# Mutating a minibinder against a YaaL family protein

The target is a YaaL family protein from Bacillota: MGHKAVLFKKRRAPDSELDDLLQSLSCTQREIDQAYNRFNFTSDPDLIESCVYEISALQCRYNYLLRRVKEHRGAALRPLPPREV

The starting binder is: TLKERLQRLMAELRAAMDEYLRRINEYNEAVAAGDDEETERAMDAIFEAGRPLERAQRRLGKFLAPLVKRLRELRAAGRGSPAEIEAVFNEP

Backbone model:
């Protein structure tokens, strides 16, 4: 019963684009957490307003990155044939 | 207050972001281990954790957009002193 034939592709499929997107999401989450901490611990109204603008901008970037991850997943599930530009 | 509402929305978002980050960490570990089946499962888990995250972000965005617009309009009208900004955030 020599059935130890391993049928697997020994490729580390390089998905560096996904890895970069996930790293950017992690970094952006840390920036959001930091801005929110400043919002919670400042009493100066101008600094509070500044934190609100910062959180709003970071949320937009985070939303963009989430959309890119969803688009990346959708493309991987439905590969398109090669085509000319 | 508006400040307290922002804090509650942020707490909900933070919880969802933390869950999403956990799925990312599991994905990174599976990739590092070279476990292709676990890598695919972990990627699916990231996608599924994204749904509650998107909901929390949508709720925060609906709150932040008019707040940001209001603050910018105060500034454009020559208002927006520290006392006026504080009053906005202390509104019920």
């Amino acid at each position: 019963m020599g059935h130890k034939a391993v049928l697997f592709k020994k490729r580390r499929a390089p998905d560096s684009e996904l890895d970069d997107l996930l790293q950017s999401l992690s970094c952006t989450q840390r920036e959001i957490d930091q801005a929110y901490n400043r919002f919670n611990f400042t009493s100066d109204p101008d600094l509070i307003e500044s934190c609100v603008y910062e959180i709003s901008a970071l949320q937009c970037r985070y939303n963009y990155l989430l959309r890119r991850v969803k688009e990346h997943r959708g493309a991987a599930l439905r590969p398109l044939p090669p085509r000319e530009v | 207050t508006l400040k307290e509402r922002l804090q509650r929305l942020m707490a909900e978002l933070r919880a969802a972001m933390d869950e999403y980050l956990r799925r990312i960490n599991e994905y990174n570990e599976a990739v590092a281990a070279g476990d292709d089946e676990e890598t695919e499962r972990a990627m699916d888990a990231i996608f599924e954790a994204g749904r509650p995250l998107e909901r929390a972000q949508r709720r925060l965005g609906k709150f932040l957009a008019p707040l940001v617009k209001r603050l910018r309009e105060l500034r454009a009208a020559g208002r927006g002193s520290p006392a006026e900004i504080e009053a906005v955030f202390n509104e019920p």

All structures and mutation effects here are computed predictions, not measurements.

## Met17→His, Ala32→Gly and Leu53→Phe

Do these mutations raise predicted binding over the reference, the best binder so far? They don't; they lower it sharply.

His17 loses methionine's packing on the target's Ile32 and meets Ser26 instead, while the larger Phe53 adds target Leu25. Gly32 makes little contact and may weaken its helix. The binder shifts, pulling its Tyr27 off target Leu18 and Leu22. The starting design remains the reference.

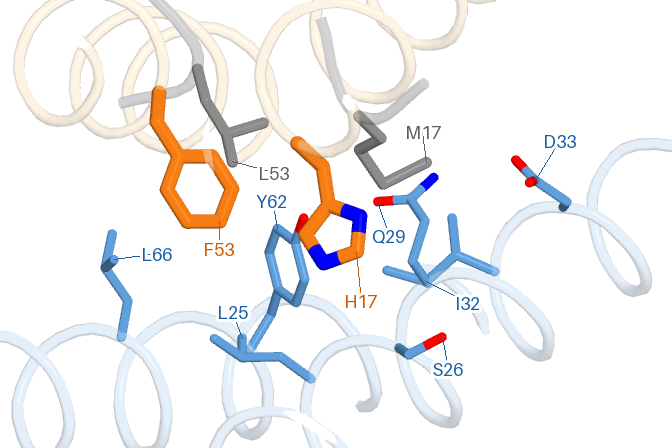
Met17→His and Leu53→Phe near target Gln29, Ile32 and Tyr62, with old side chains gray, new ones orange and target residues blue. Here and below, any dashes link polar atoms that lie close in one sampled model; the text counts only contacts that most of the models share.

## Pro82→Lys and Phe89→Tyr

How does predicted binding shift, if at all, with this variant? It shifts far downward.

Lys82 gives up proline's packing on the target's Pro45, and Tyr89 moves from target Ile48 and Val52 to Phe39. Both additions are more polar, which may loosen the third helix from this nonpolar patch.

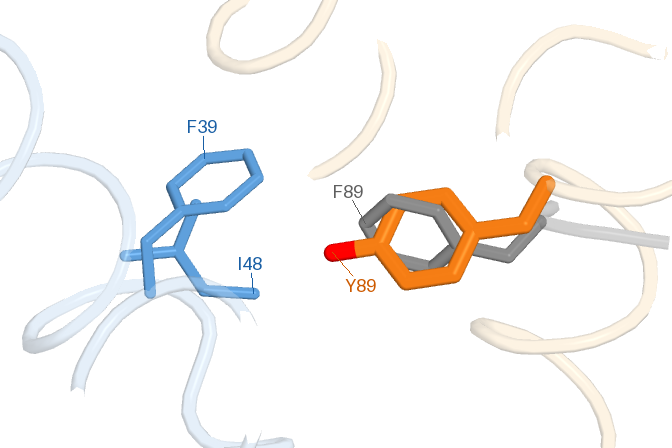
Phe89→Tyr near target Phe39 and Ile48, with the old binder laid onto the new pose.

## Leu64→Gln and Ile85→Phe

Does this pair cost anything in predicted binding? Yes, a great deal.

In the reference, Leu64 rests on the target's Ile55 and Ser56, and Ile85 on its Pro45 and Glu49. The variant cannot be placed reliably, so its contacts are unknown. A polar amide at 64 or a bulky ring at 85 could spoil the fit.

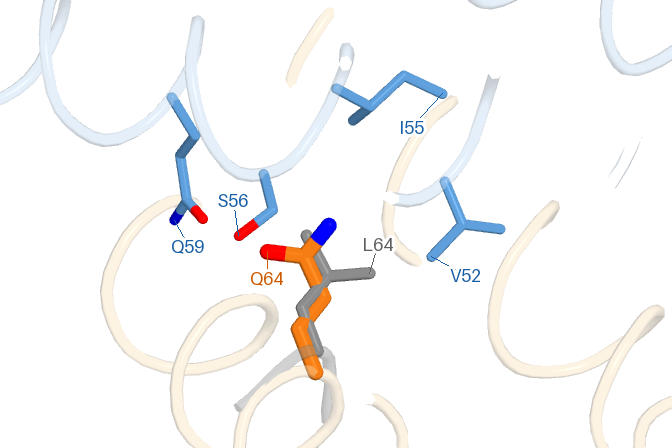
Leu64→Gln near target Ile55 and Ser56, with the variant laid onto the earlier pose.

## Arg14→Gln and Asn28→Phe

Is binding predicted to rise with these mutations? It is, and the variant becomes the reference.

Gln14 replaces arginine's salt bridge to the target's Asp33 with a hydrogen bond, and trades a bond to target Asn37 for packing on Tyr36. Asn28 had no steady partner, whereas Phe28 covers target Asp19, Leu22 and Gln23. The added packing plausibly helps, though neither mutation is tested alone.

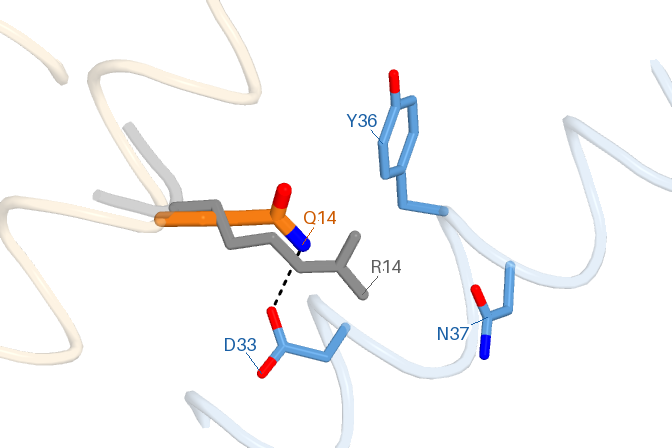
Arg14→Gln beside target Asp33, Tyr36 and Asn37.

## Leu13→Lys and Glu54→Ser

Which way, if any, does modelled binding move here? It moves steeply down.

Lys13 gains a hydrogen bond to the target's Gln29, but the short, neutral Ser54 cannot keep glutamate's salt bridge to target Lys70. The binder's Gln14 also loses target Asp33 and Tyr36. One new bond apparently cannot repay these losses.

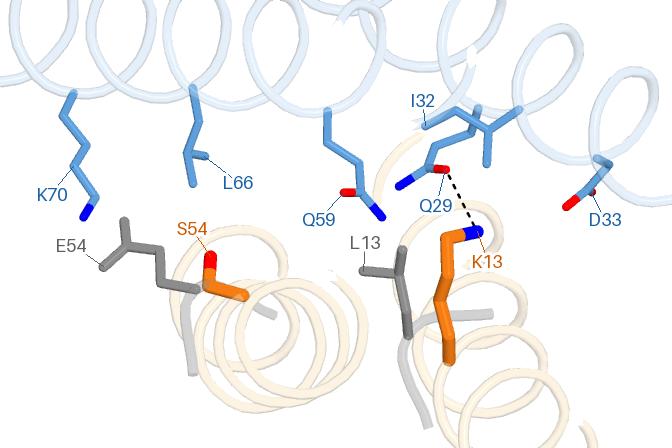
Leu13→Lys and Glu54→Ser with target Gln29, Leu66 and Lys70.

## Leu21→Asp, Met43→Val and Phe89→Met

Do these mutations carry a predicted cost? No, they gain binding, and all three enter the reference.

In the first helix, Asp21 turns leucine's packing near the target's Ser26 into a hydrogen bond, suiting that hydroxyl. Val43 still touches target Arg73, and Met89 keeps target Phe39 while releasing Ile48. The binder's Tyr27 also gains a hydrogen bond to target Arg12. The new polar contacts may explain the gain, but the credit is shared.

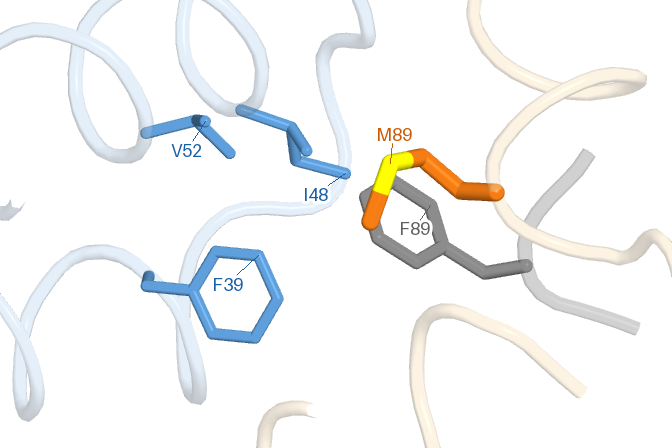
Phe89→Met near target Phe39, Ile48 and Val52.

## Val31→Lys, Glu40→Asp and Arg72→Leu

Does this trio raise predicted binding? It doesn't; binding is about flat, and the reference stays.

Lys31 forms a salt bridge with the target's Asp19, while the shorter Asp40 loses one with target Arg12, so the two may cancel. Leu72 packs on target Tyr53 as arginine did.

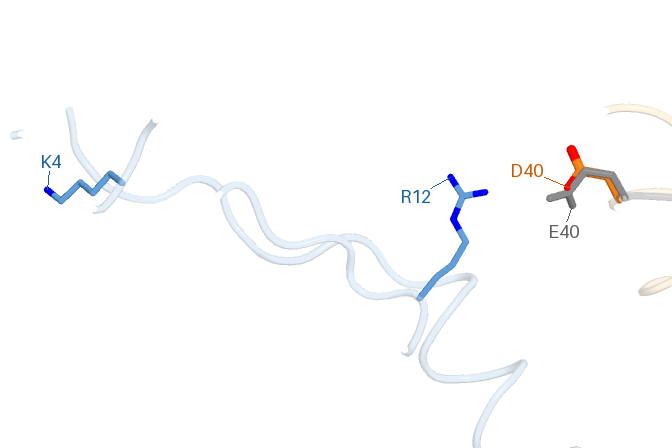
Glu40→Asp with target Lys4 and Arg12.

## Leu53→Val and Arg72→Leu

How does computed binding shift with this pair? It hardly shifts, so neither is kept.

Val53 still reaches the target's Tyr62 and Leu66, and Leu72 again meets its Tyr53. A smaller aliphatic group seems sufficient at 53, and the charge at 72 appears dispensable.

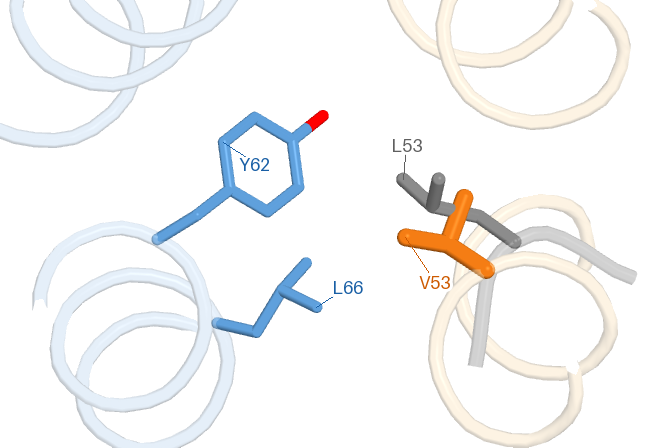
Leu53→Val against target Tyr62 and Leu66.

## Leu6→Tyr, Tyr27→Gln and Val43→Tyr

Is any binding expected to be lost with this variant? Yes, much of it.

Tyr27 lay across the target's Arg12, Leu18, Asp19 and Leu22, hydrogen bonding to both charged residues; Gln27 only grazes Leu22. Tyr6 adds target Tyr36, and Tyr43 trades target Arg73 for Leu18. Losing the broad ring at 27 is the likeliest cause.

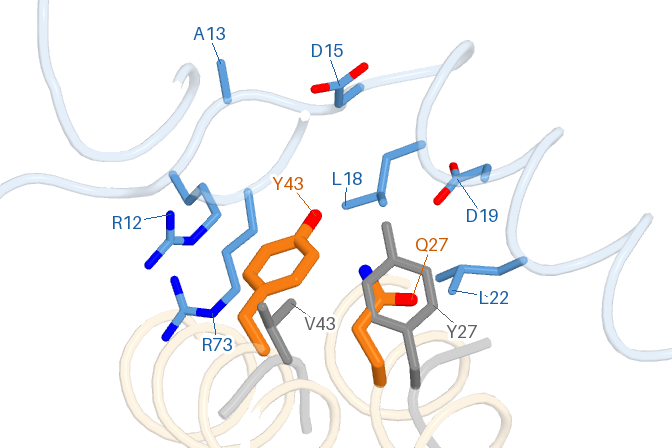
Tyr27→Gln and Val43→Tyr among target Arg12, Leu18, Asp19, Leu22 and Arg73.

## Tyr27→Phe and Gln57→Leu

Do these mutations strengthen predicted binding? They don't; it stays about level, and the reference stands.

Phe27 lacks tyrosine's hydrogen bonds but packs on the target's Leu22 and Leu25. Position 57 moves from target Gln59, Tyr62 and Asn63 to Val52, Ile55 and Ser56. The binder sits differently, so this tie does not show that the hydroxyl is expendable in the original pose.

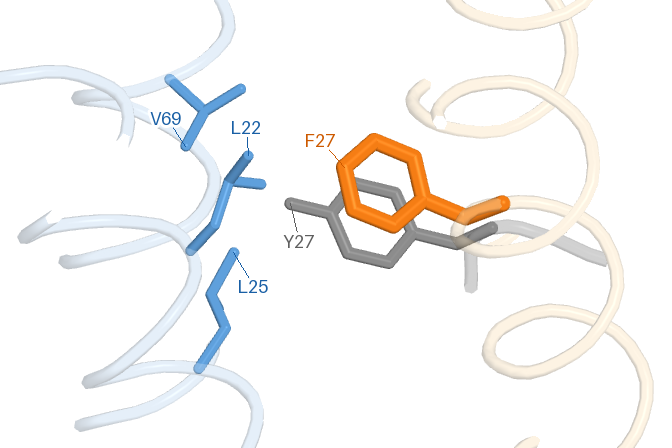
Tyr27→Phe near target Leu22 and Leu25, with the old binder laid onto the new pose.

## Lys3→Tyr and Tyr20→Leu

What happens to modelled binding with this pair? It falls.

Tyr3 rests on the target's Phe39 as lysine did. Tyr20 packed on target Leu25 and Leu66, which Leu20 only brushes, suggesting that this hydrophobic site needs a larger side chain.

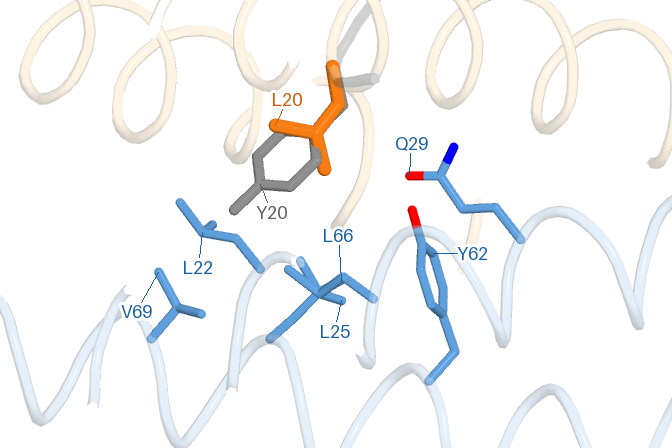
Tyr20→Leu near target Leu25, Tyr62 and Leu66.

## Phe28→His, Val43→Glu and Leu64→Tyr

Does this variant cost any predicted binding? Yes, the loss is large.

His28 keeps only faint contact with the target patch that phenylalanine covered. Glu43 forms a salt bridge with the target's Arg12 but sits near its like-charged Asp15, and the binder's Tyr27 loses its bond to Arg12. Tyr64 adds a hydrogen bond to the backbone of target Val52, yet may be too bulky. Any of the three could contribute.

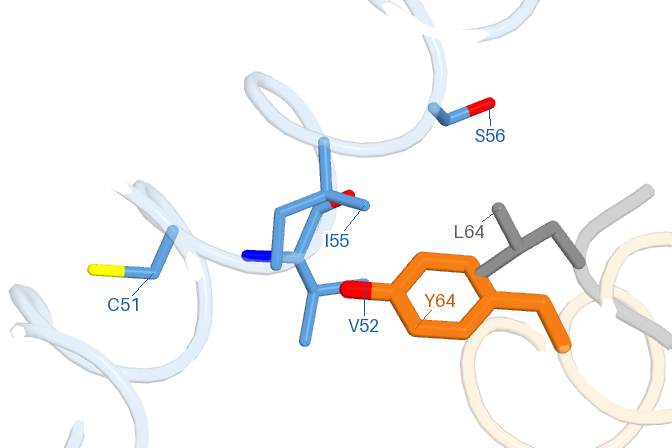
Leu64→Tyr against target Val52, Ile55 and Ser56.

## Leu6→Lys and Phe28→Leu

Is this pair predicted to improve binding? It isn't; binding drops sharply.

Lys6 keeps the target's Phe39 and adds a hydrogen bond to its Asn40. Leu28 leaves target Leu22 and Gln23, scarcely reaching Asp19, and the pose shifts. Together with His28, this suggests that the site prefers a broad, nonpolar ring.

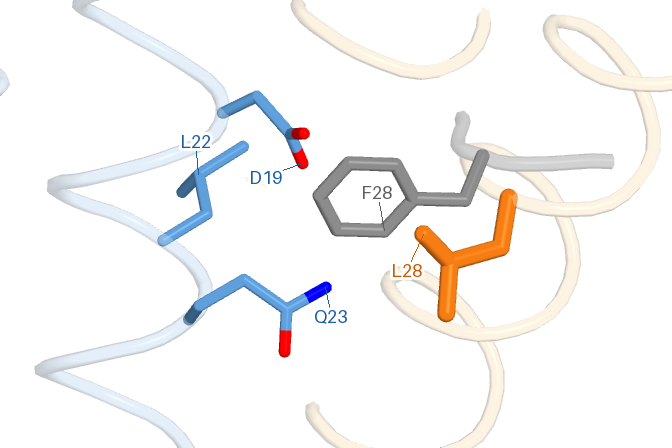
Phe28→Leu beside target Asp19, Leu22 and Gln23.

## Lys3→Tyr and Gln57→Leu

Does predicted binding move with this combination? Not appreciably, so the reference is unchanged.

Tyr3 stays on the target's Phe39. Leu57 keeps target Tyr62 and Asn63 without the backbone hydrogen bond to Gln59, and the binder's Gln7 loses its contacts at little apparent cost. Tolerance of Tyr3 here points to Tyr20→Leu as the cause when those two were paired.

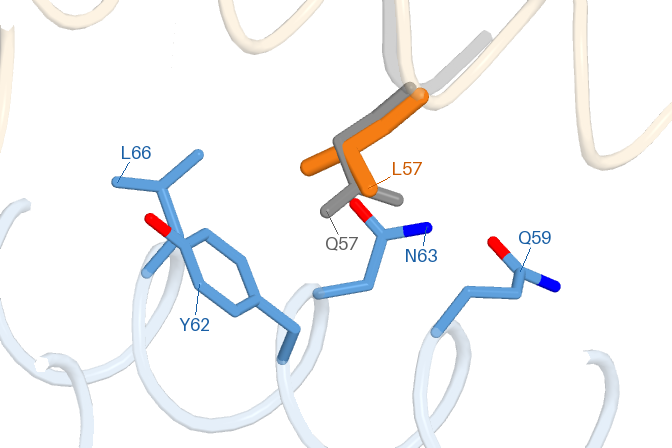
Gln57→Leu near target Gln59, Tyr62 and Asn63.

## Asp21→Pro and Asp36→Asn

Is there a predicted price for these mutations? Yes, a heavy one.

Pro21 loses the hydrogen bond to the target's Ser26 and probably distorts the first helix, where Met17 and Asp18 also lose contacts. Asn36 still touches target Arg12 but loses the bond to its backbone, the packing on Arg11, and a charge that complements this basic loop.

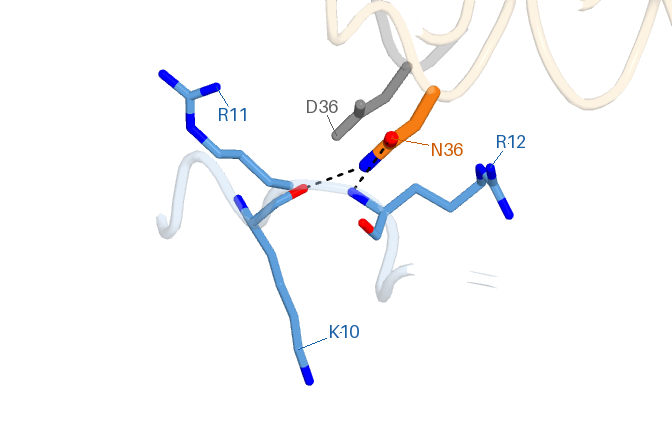
Asp36→Asn beside target Lys10, Arg11 and Arg12.

## Met17→Tyr, Phe47→Val and Gln57→Arg

Do these mutations raise computed binding? They don't; they lower it.

Tyr17 leaves the target's Ile32 and Tyr62 and gains Ser26. Val47 retains target Arg73, and Arg57 keeps glutamine's neighbours without the backbone hydrogen bond. Since histidine at 17 also lost Ile32, flexible methionine may fit there better than a ring.

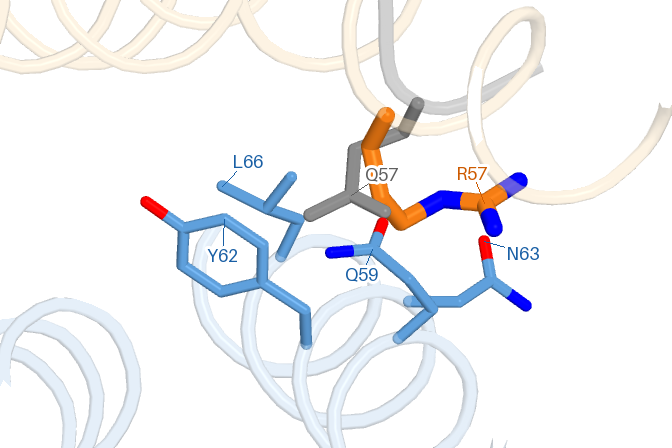
Gln57→Arg near target Gln59, Tyr62 and Asn63.

## Asp36→Thr and Leu64→Phe

Where does modelled binding go with this pair? It goes far down.

Thr36 makes only glancing contact with the target's Arg12, and the binder's Tyr27 loses its bond to that residue. Phe64 keeps target Ile55 but trades Ser56 for Val52. Both positions have featured in earlier losses, so either mutation may be responsible.

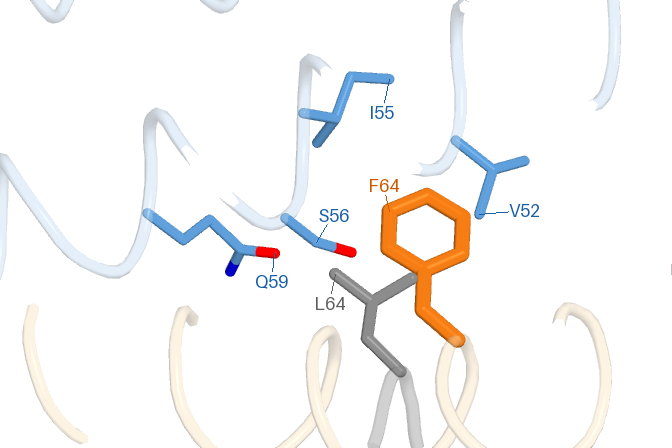
Leu64→Phe against target Val52, Ile55 and Ser56.

## Val31→Lys and Glu40→Asp

Do these two cost any predicted binding? No, binding roughly holds, and the reference stays.

Lys31 again pairs with the target's Asp19, while the binder's Asp40 and Tyr27 lose their bonds to target Arg12. The result matches the version with Arg72→Leu, supporting the view that this third mutation is neutral.

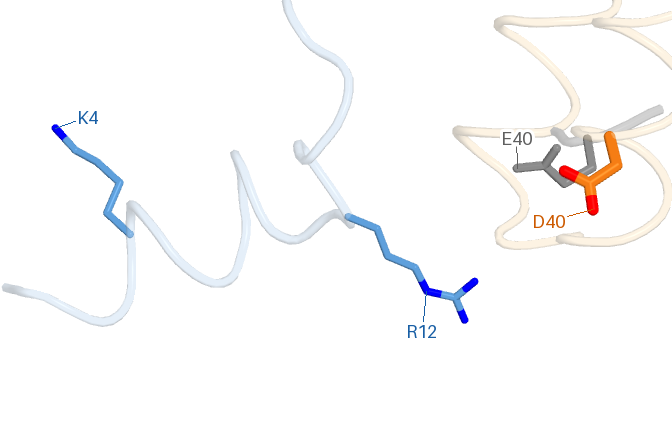
Glu40→Asp with target Lys4 and Arg12.

## The final design and what the target wants

The best design carries Arg14→Gln, Leu21→Asp, Asn28→Phe, Met43→Val and Phe89→Met. It has a confidently modelled interface and is predicted to bind far better than the start.

Its sequence is: TLKERLQRLMAELQAAMDEYDRRINEYFEAVAAGDDEETERAVDAIFEAGRPLERAQRRLGKFLAPLVKRLRELRAAGRGSPAEIEAVMNEP

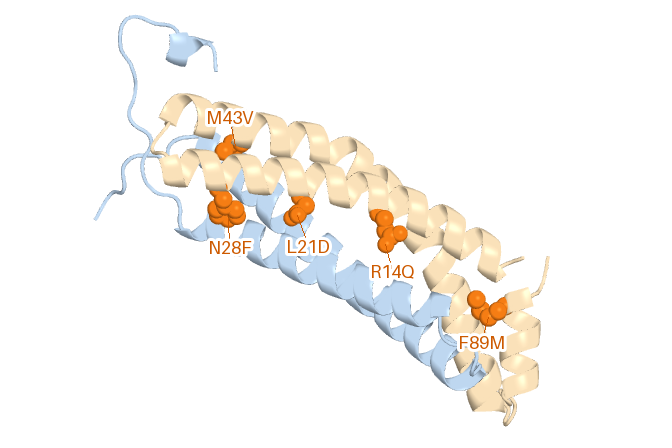
The final complex, with the target pale blue, the binder pale orange and side chains that differ from the start as orange spheres.

Because mutations came in groups, preferences at single positions are inferences. The predictions favor large aromatic side chains at binder positions 20, 27 and 28, covering the target's Leu18, Leu22, Leu25 and Leu66. Further along, they favor aliphatic ones: Met17 on target Ile32 and Tyr62, leucine or valine at 53 on Tyr62 and Leu66, and Leu64 on Ile55. The binder's Pro82, Ile85 and Met89 supply nonpolar contact at the far end, around target Pro45 and Phe39.

Around this packing, the favored polar pairs are binder Gln14 with target Asp33, Asp21 with Ser26, Asp36 with the Arg11–Arg12 loop, and Glu54 with Lys70. Binder positions 3, 57 and 72 appear more forgiving.

The predictions argue against shrinking the aromatic residues, putting rings at 17 or 64, placing proline within the first helix, or removing the acids at 36 and 54. An added hydrogen bond or salt bridge seldom seems to compensate for lost packing.